# Tuning a nanobody against a RinA family phage regulator

A tryptophan on a helix was the most distinctive residue of this site, with acidic side chains, lysines and hydrophobic patches around it. The target was a phage transcriptional regulator of the RinA family from Eubacteriales, possibly just one domain of it, and the binder was a 124-residue nanobody.

Target sequence: MQAEEIMEKKIASAMEVCKKYNRIKADGKKAEAVWKYNLDMAADAKYPKETEMYEEYADKALAGFKASIKWLKIVDRAMRMVLPYEAEQVLIQHFVEGKPLKSIRGGRNQYMSRTTATKYKKIGIQKLADNISSVEADLKKLEETLENSL

Starting nanobody: QVQLVESGGGLVQPGGSLRLSCAASGFTVSNYLMGWFRQDPGKEREFVAALSPVDDSTAYADSVKGRFTISRDNAKNTLYLQMNNPKPEDTAVYYCARSRSWKLDFTTSTVDYWGQGTQVTVSS

Backbone model:
Amino acid sequence: MQAEEIMEKKIASAMEVCKKYNRIKADGKKAEAVWKYNLDMAADAKYPKETEMYEEYADKALAGFKASIKWLKIVDRAMRMVLPYEAEQVLIQHFVEGKPLKSIRGGRNQYMSRTTATKYKKIGIQKLADNISSVEADLKKLEETLENSL
Amino acid sequence: QVQLVESGGGLVQPGGSLRLSCAASGFTVSNYLMGWFRQDPGKEREFVAALSPVDDSTAYADSVKGRFTISRDNAKNTLYLQMNNPKPEDTAVYYCARSRSWKLDFTTSTVDYWGQGTQVTVSS
């Protein structure tokens, strides 16, 4: 596989990480709710077999919730390591905070043009791809754990 | 079946240290809100420390804050209480406890399993 083709795949993977950020966050909150629900049900259950069933579901949901927390911490750290500052801010404000590109603020809290924000988005994703390349397998495992908990 | 077995209690001098252990079986310690309580003769059990299953956040009674540390070893399925700078007023029976709740408001009413207790005596 050519070096250019490998980099294109890493950039595409980083784009997918960015795009799924808020879904992972939302799925983590769902897993947290499932965990709490099943612990409450286990506490109120009258029969040991029901208690065991609810505790097993609670354990699985908690694993998913923890996986979402770890996934978000890894990605947050990787985004915070992106340079230059404008590229970092475009990733955070656009993909994490949901702001449109025309609303992104850079240094000294000043708006970027849409063209400038688009340029820094591309730079930010390329740098993010470098920052997560060694942990892509870890991120995929965490995603699977979260998906299986739901 | 859930079982909690405390150990490591005994006599300790003021300013020394003591480490209590709680070996758990029948469940995974890291999946539950776990904690330590203590009891003087003739009094109700009082909260000492708790460890969250989610993010390892801790809570401590004001009387032990900065001196005691709760921790766990997931490989050994064991909860610990490190008691540094114990004082005579820390003399009590110490109990390991598992909460039935995910809430950090850990009280005796939320405990579903207790250990047998281990005596800690801080000499004068």
């Amino acid at each position: 596989m050519q070096a250019e083709e490998i980099m294109e795949k890493k950039i595409a993977s980083a784009m997918e990480v960015c795009k799924k950020y808020n879904r992972i966050k939302a799925d983590g909150k769902k897993a947290e709710a499932v965990w709490k629900y099943n612990l409450d049900m286990a506490a109120d259950a009258k029969y040991p077999k029901e208690t065991e069933m609810y505790e097993e579901y609670a354990d699985k949901a908690l694993a998913g919730f923890k996986a979402s927390i770890k996934w978000l911490k890894i990605v947050d750290r990787a985004m915070r390591m992106v340079l230059p500052y404008e590229a970092e801010q475009v990733l955070i404000q656009h993909f994490v905070e949901g702001k449109p590109l025309k609303s992104i603020r850079g240094g000294r809290n000043q708006y970027m043009s849409r063209t400038t924000a688009t340029k820094y988005k591309k730079i930010g994703i390329q740098k993010l791809a470098d920052n997560i390349s060694s942990v892509e397998a870890d991120l995929k495992k965490l995603e699977e754990t979260l998906e299986n908990s739901l | 079946q859930v079982q909690l077995v405390e150990s490591g209690g005994g006599l300790v001098q003021p300013g020394g240290s003591l480490r209590l252990s709680c070996a758990a079986s029948g469940f995974t310690v890291s999946n539950y809100l776990m904690g330590w309580f203590r009891q003087d003769p003739g009094k109700e059990r009082e909260f000492v420390a708790a460890l969250s299953p989610v993010d390892d956040s801790t809570a401590y009674a004001d009387s032990v804050k900065g001196r005691f540390t709760i921790s766990r070893d997931n490989a050994k399925n064991t909860l610990y209480l490190q008691m540094n700078n114990p004082k005579p007023e820390d003399t009590a029976v110490y109990y390991c406890a598992r909460s039935r709740s995910w809430k950090l408001d850990f009280t005796t009413s939320t405990v579903d399993y207790w250990g047998q207790g281990t005596q800690v005596t801080v000499s004068s």

Positions are counted straight along each chain, not by an antibody numbering scheme. All structures here were modeled, so read every effect on binding as a prediction rather than a measurement. Each mutant was built on the running best and compared with it.

## The CDR3 flank and the loops near W35

The first mutant swapped K to R at position 103, where the CDR3 lysine had no steady contact with the target. This was predicted to destabilize the complex severely, and it was dropped. The arginine found no steady partner either. Binder W102 lost its packing on target L39 while binder Y32 picked that residue up, but the contacts did not explain so large an effect.

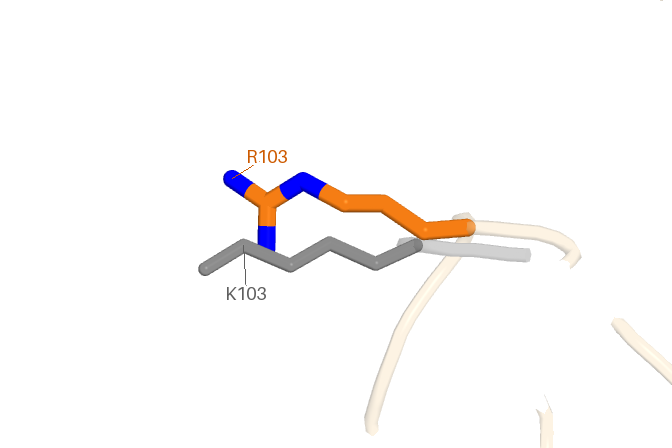
K to R at position 103, with the old side chain in gray laid onto the new pose and the new one in orange; target residues are blue in the close-ups, though none was near enough to draw here. In every panel, a dashed line is a polar contact in that particular model; the description keeps to bonds found in a majority of the models.

Next came Y to R at position 32 with P to F at position 53. In CDR1, Y32 had hydrogen-bonded to target E55. In CDR2, P53 had rested on target W35, its backbone hydrogen-bonded to target K66. Predicted stability stayed about level, so neither swap was kept. R32 formed a salt bridge with target E55, and F53 added target L62 to the proline's contacts. The pair could have been individually neutral or could have canceled out.

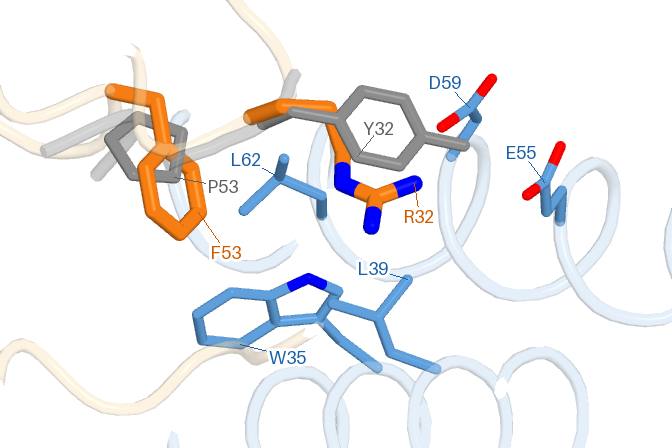
Y to R at position 32 and P to F at position 53, with target W35, L39, E55, D59 and L62.

## CDR1 and the outer loop positions

Binder N31 hydrogen-bonded to target D59 and lay against D59 and L62. Swapping N to F at position 31 was predicted to destabilize the complex heavily, and the start remained the running best. The model could not place this mutant with confidence, so there were no reliable contacts to read. A large nonpolar ring may simply have fitted poorly beside the aspartate.

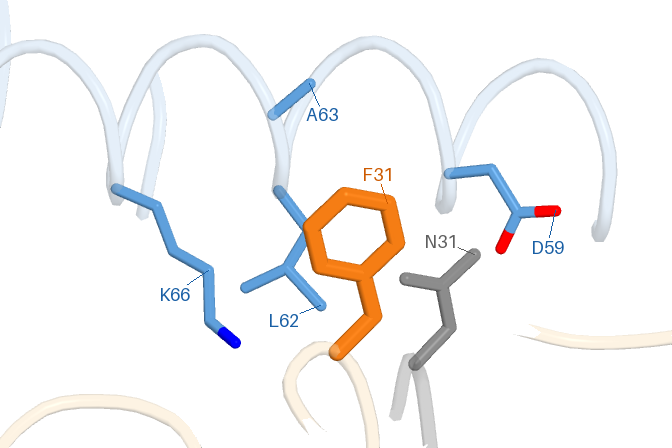
N to F at position 31, with target D59, L62, A63 and K66.

One residue over, S to Y at position 30 replaced a serine whose backbone hydrogen-bonded to target K66. A large predicted destabilization ruled it out. The tyrosine kept that bond and leaned on K66, but the nanobody shifted. Binder N31 stopped packing on target D59, and binder W102 lost target L39 and D40. Making room for the ring probably cost contacts across the interface.

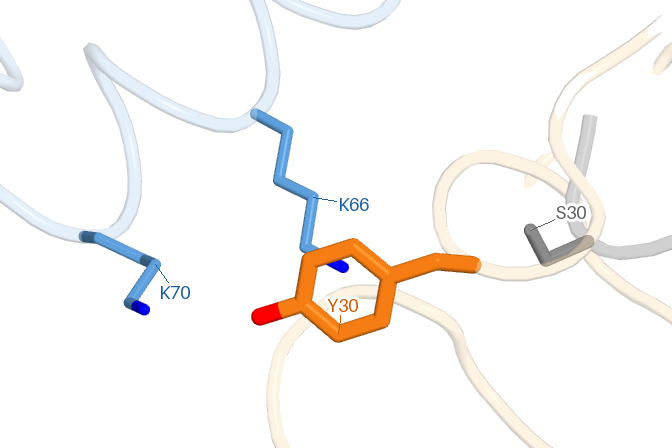
S to Y at position 30, with target K66 and K70.

Another mutant combined S to D at position 57 in CDR2 with T to S at position 110 in CDR3. Neither original residue touched the target consistently. The complex was predicted to be about as stable as before, and both swaps were left behind. The replacements also lacked steady contacts, which likely explained the indifference.

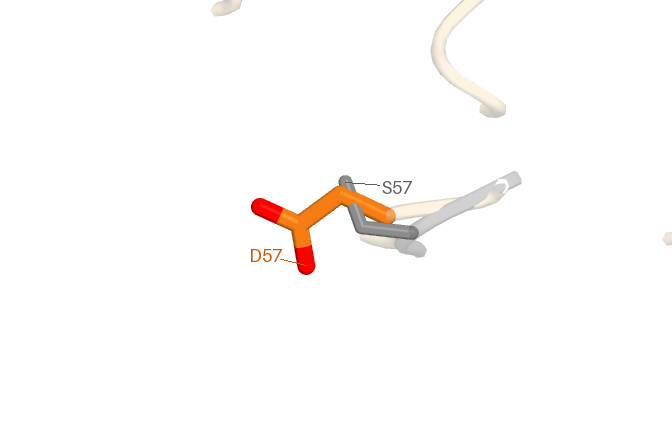
S to D at position 57, with no target residue near enough to draw.

N to L at position 31 again replaced the asparagine that met target D59 and L62. It was predicted to destabilize the complex and was discarded. In a shifted pose, the leucine touched target L39, E55, A58 and D59, and its backbone bonded to W35. Binder T28 and Y32 gained contacts too, but three polar links broke: binder S30 to target K66, R98 to target E55, and W102 to target D40. As with phenylalanine, a bulkier nonpolar residue here seemed incompatible with the original seating.

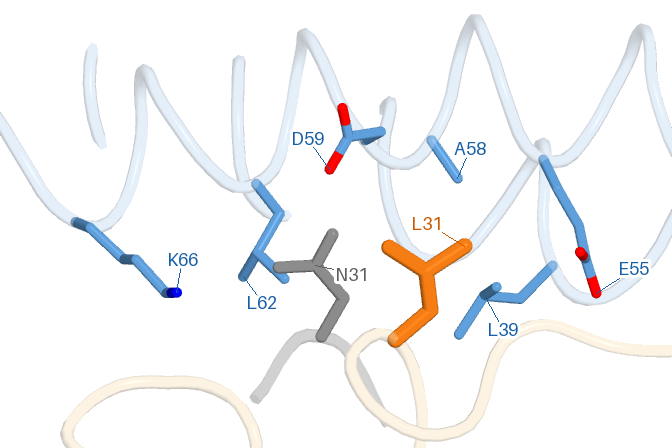
N to L at position 31, with target L39, E55, A58, D59, L62 and K66.

## Around target A43 and E55

In CDR3, R to S at position 100 removed an arginine that lay against target A43 without forming a salt bridge. The swap was predicted to stabilize the complex, and this mutant became the running best. The serine only grazed target L39 and A43. With no new bond to credit, relief of crowding was a plausible reason.

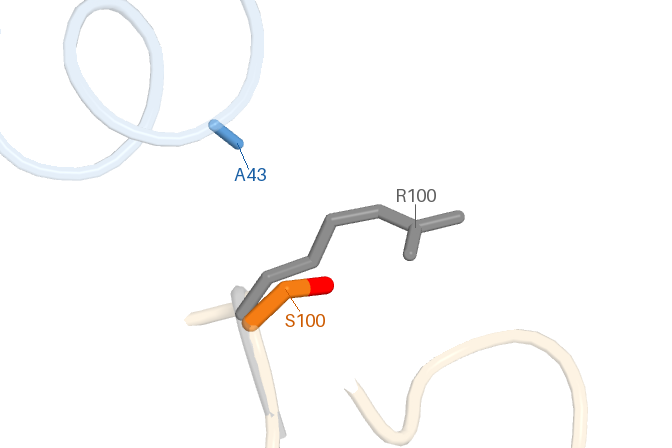
R to S at position 100, with target A43.

On that background, Y to R at position 32 was tried alone, replacing the tyrosine that hydrogen-bonded to target E55. The model predicted a more stable complex, so R32 was carried forward. It made a salt bridge with target E55, although binder N31 slipped off target L62. A positive charge probably suited this acidic patch better than a neutral hydroxyl. The earlier flat result could have reflected either the accompanying F53 or the arginine then still at position 100.

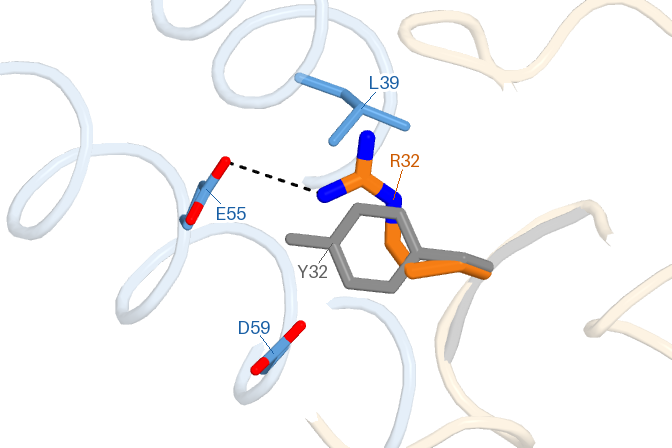
Y to R at position 32, with target L39, E55 and D59.

## The W35 and D40 helix, and the CDR2 edge

P to E at position 53 was then paired with W to E at position 102. The proline at this stage packed on target L62 and kept its backbone bond to K66. The tryptophan covered target W35, K36 and L39 and hydrogen-bonded to D40. Together the swaps were predicted to destabilize the complex drastically, and both were rejected. No trustworthy pose emerged. Putting two carboxylates on largely hydrophobic surface, one near target D40, was the likely problem, but the blame could not be divided.

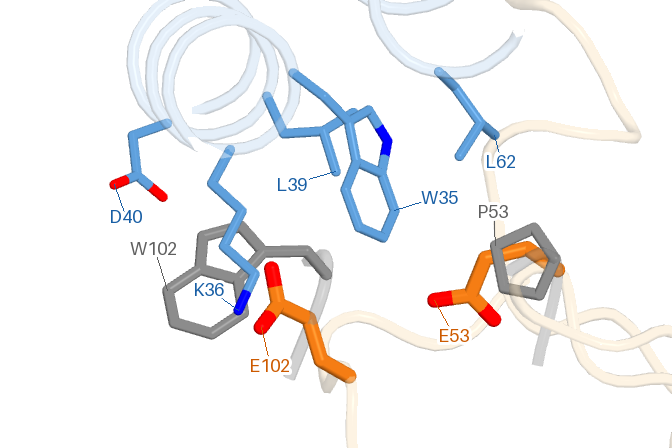
P to E at position 53 and W to E at position 102, with target W35, K36, L39, D40 and L62.

S to R at position 101 lengthened a CDR3 residue that had only brushed target L39. Predicted stability hardly moved, and the running best stood. Yet the arginine formed salt bridges with target D40 and D44 and packed on A43. The cost of desolvating the charges and ordering a flexible side chain may have offset those contacts.

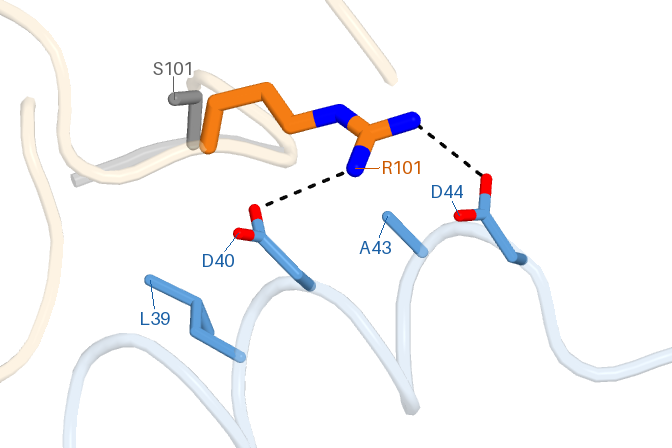
S to R at position 101, with target L39, D40, A43 and D44.

The following mutant repeated S to R at position 101 and added D to E at position 55 of the binder. The serine had scarcely reached target L39, and the CDR2 aspartate had no steady partner. This combination was predicted to stabilize the complex, and both swaps entered the running best. R101 made the same contacts as before, while binder E55 packed on target I69 and formed a salt bridge with K73. Binder N31 regained target L62 but lost its hydrogen bond to D59. Since R101 alone had been neutral, the glutamate's extra reach probably tipped the balance, though it was never tested without R101.

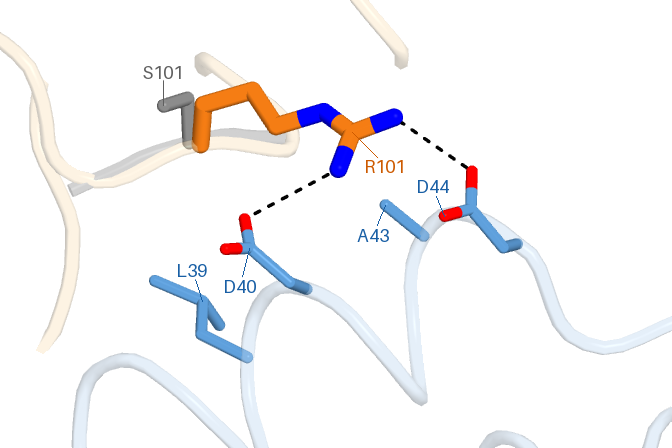
S to R at position 101, with target L39, D40, A43 and D44.

## Beside target K66 and along the CDR3 tip

S to R at position 30 changed the serine whose backbone bonded to target K66. The prediction was a destabilized complex, so the serine stayed. The backbone bond survived, but the arginine brought a positive charge close to the lysine. Repulsion likely contributed, and the tyrosine result suggested that bulk did too.

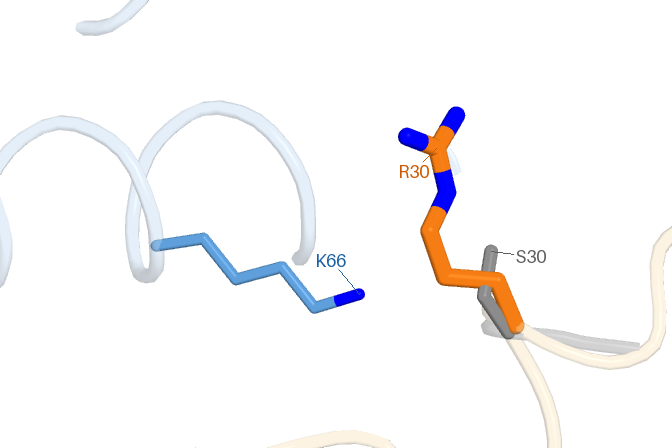
S to R at position 30, with target K66.

W to K at position 102 replaced the ring that spanned target W35, K36 and L39 and bonded to D40. It was predicted to destabilize the complex sharply and was not kept. The lysine still touched W35 and K36 and found a salt bridge with target E32, but it gave up L39 and D40. Binder R101 lost target A43 and D44, while N31 recovered its bond to target D59. A thin, flexible chain apparently could not stand in for the broad indole.

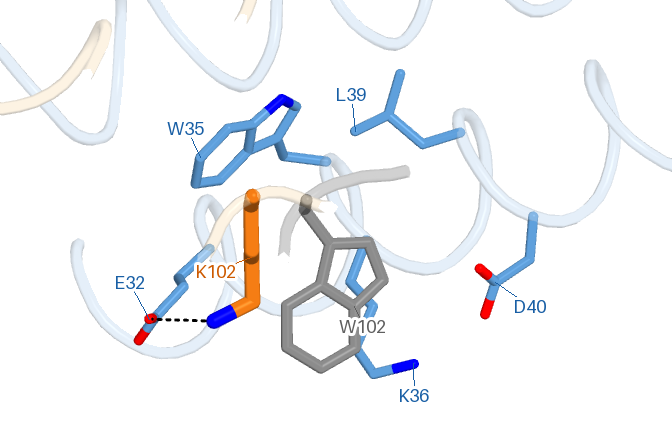
W to K at position 102, with target E32, W35, K36, L39 and D40.

With S to Y at position 100, a ring replaced the serine that lightly touched target L39 and A43. The complex was predicted to be destabilized, leaving the running best unchanged. The tyrosine settled on A43, and neighboring R101 lost both that residue and its salt bridge to target D44. Like the original arginine, it seemed too large for this spot.

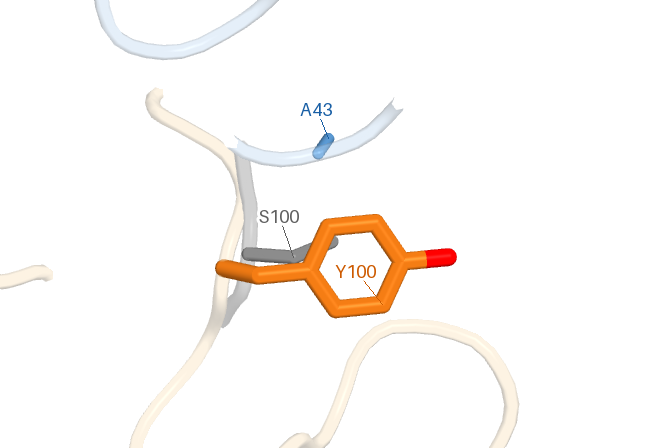
S to Y at position 100, with target A43.

S to A at position 30 removed the hydroxyl from the serine whose backbone met target K66. It was predicted neither to stabilize nor to destabilize the complex appreciably, and serine was retained. Alanine made the same backbone bond, suggesting that small size mattered more here than the hydroxyl.

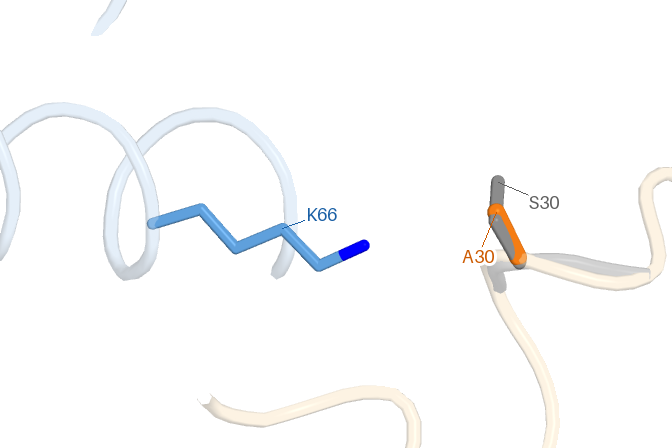
S to A at position 30, with target K66.

## What this target wants from a binder

The best design overall carried Y to R at position 32, D to E at position 55, R to S at position 100 and S to R at position 101. Its interface was modeled with confidence, and its complex was predicted to be far more stable than the starting one.

Final nanobody: QVQLVESGGGLVQPGGSLRLSCAASGFTVSNRLMGWFRQDPGKEREFVAALSPVEDSTAYADSVKGRFTISRDNAKNTLYLQMNNPKPEDTAVYYCARSSRWKLDFTTSTVDYWGQGTQVTVSS

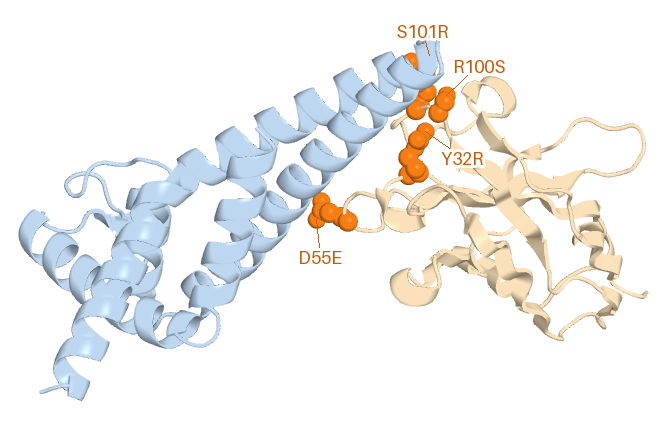
The whole final complex, with the target in pale blue, the binder in pale orange and the side chains that differ from the start as orange spheres.

The predictions favored a hydrophobic center around target W35. Binder W102 covered W35, K36 and L39 and bonded to D40, while binder P53 and V54 packed on W35 and reached L62 and F65, respectively.

Around that center, they favored complementary charges. Binder R32 and R98 paired with target E55, and binder E55 reached target K73. Binder R101 bridged target D40 and D44, though it brought no predicted gain alone.

They also favored compact residues in three places: serine or alanine at position 30, whose backbone held target K66, asparagine at 31 against target D59 and L62, and serine at 100 beside target A43. The things to avoid were added bulk at those positions, positive charge next to target K66, charged replacements for W102, and arginine in place of K103.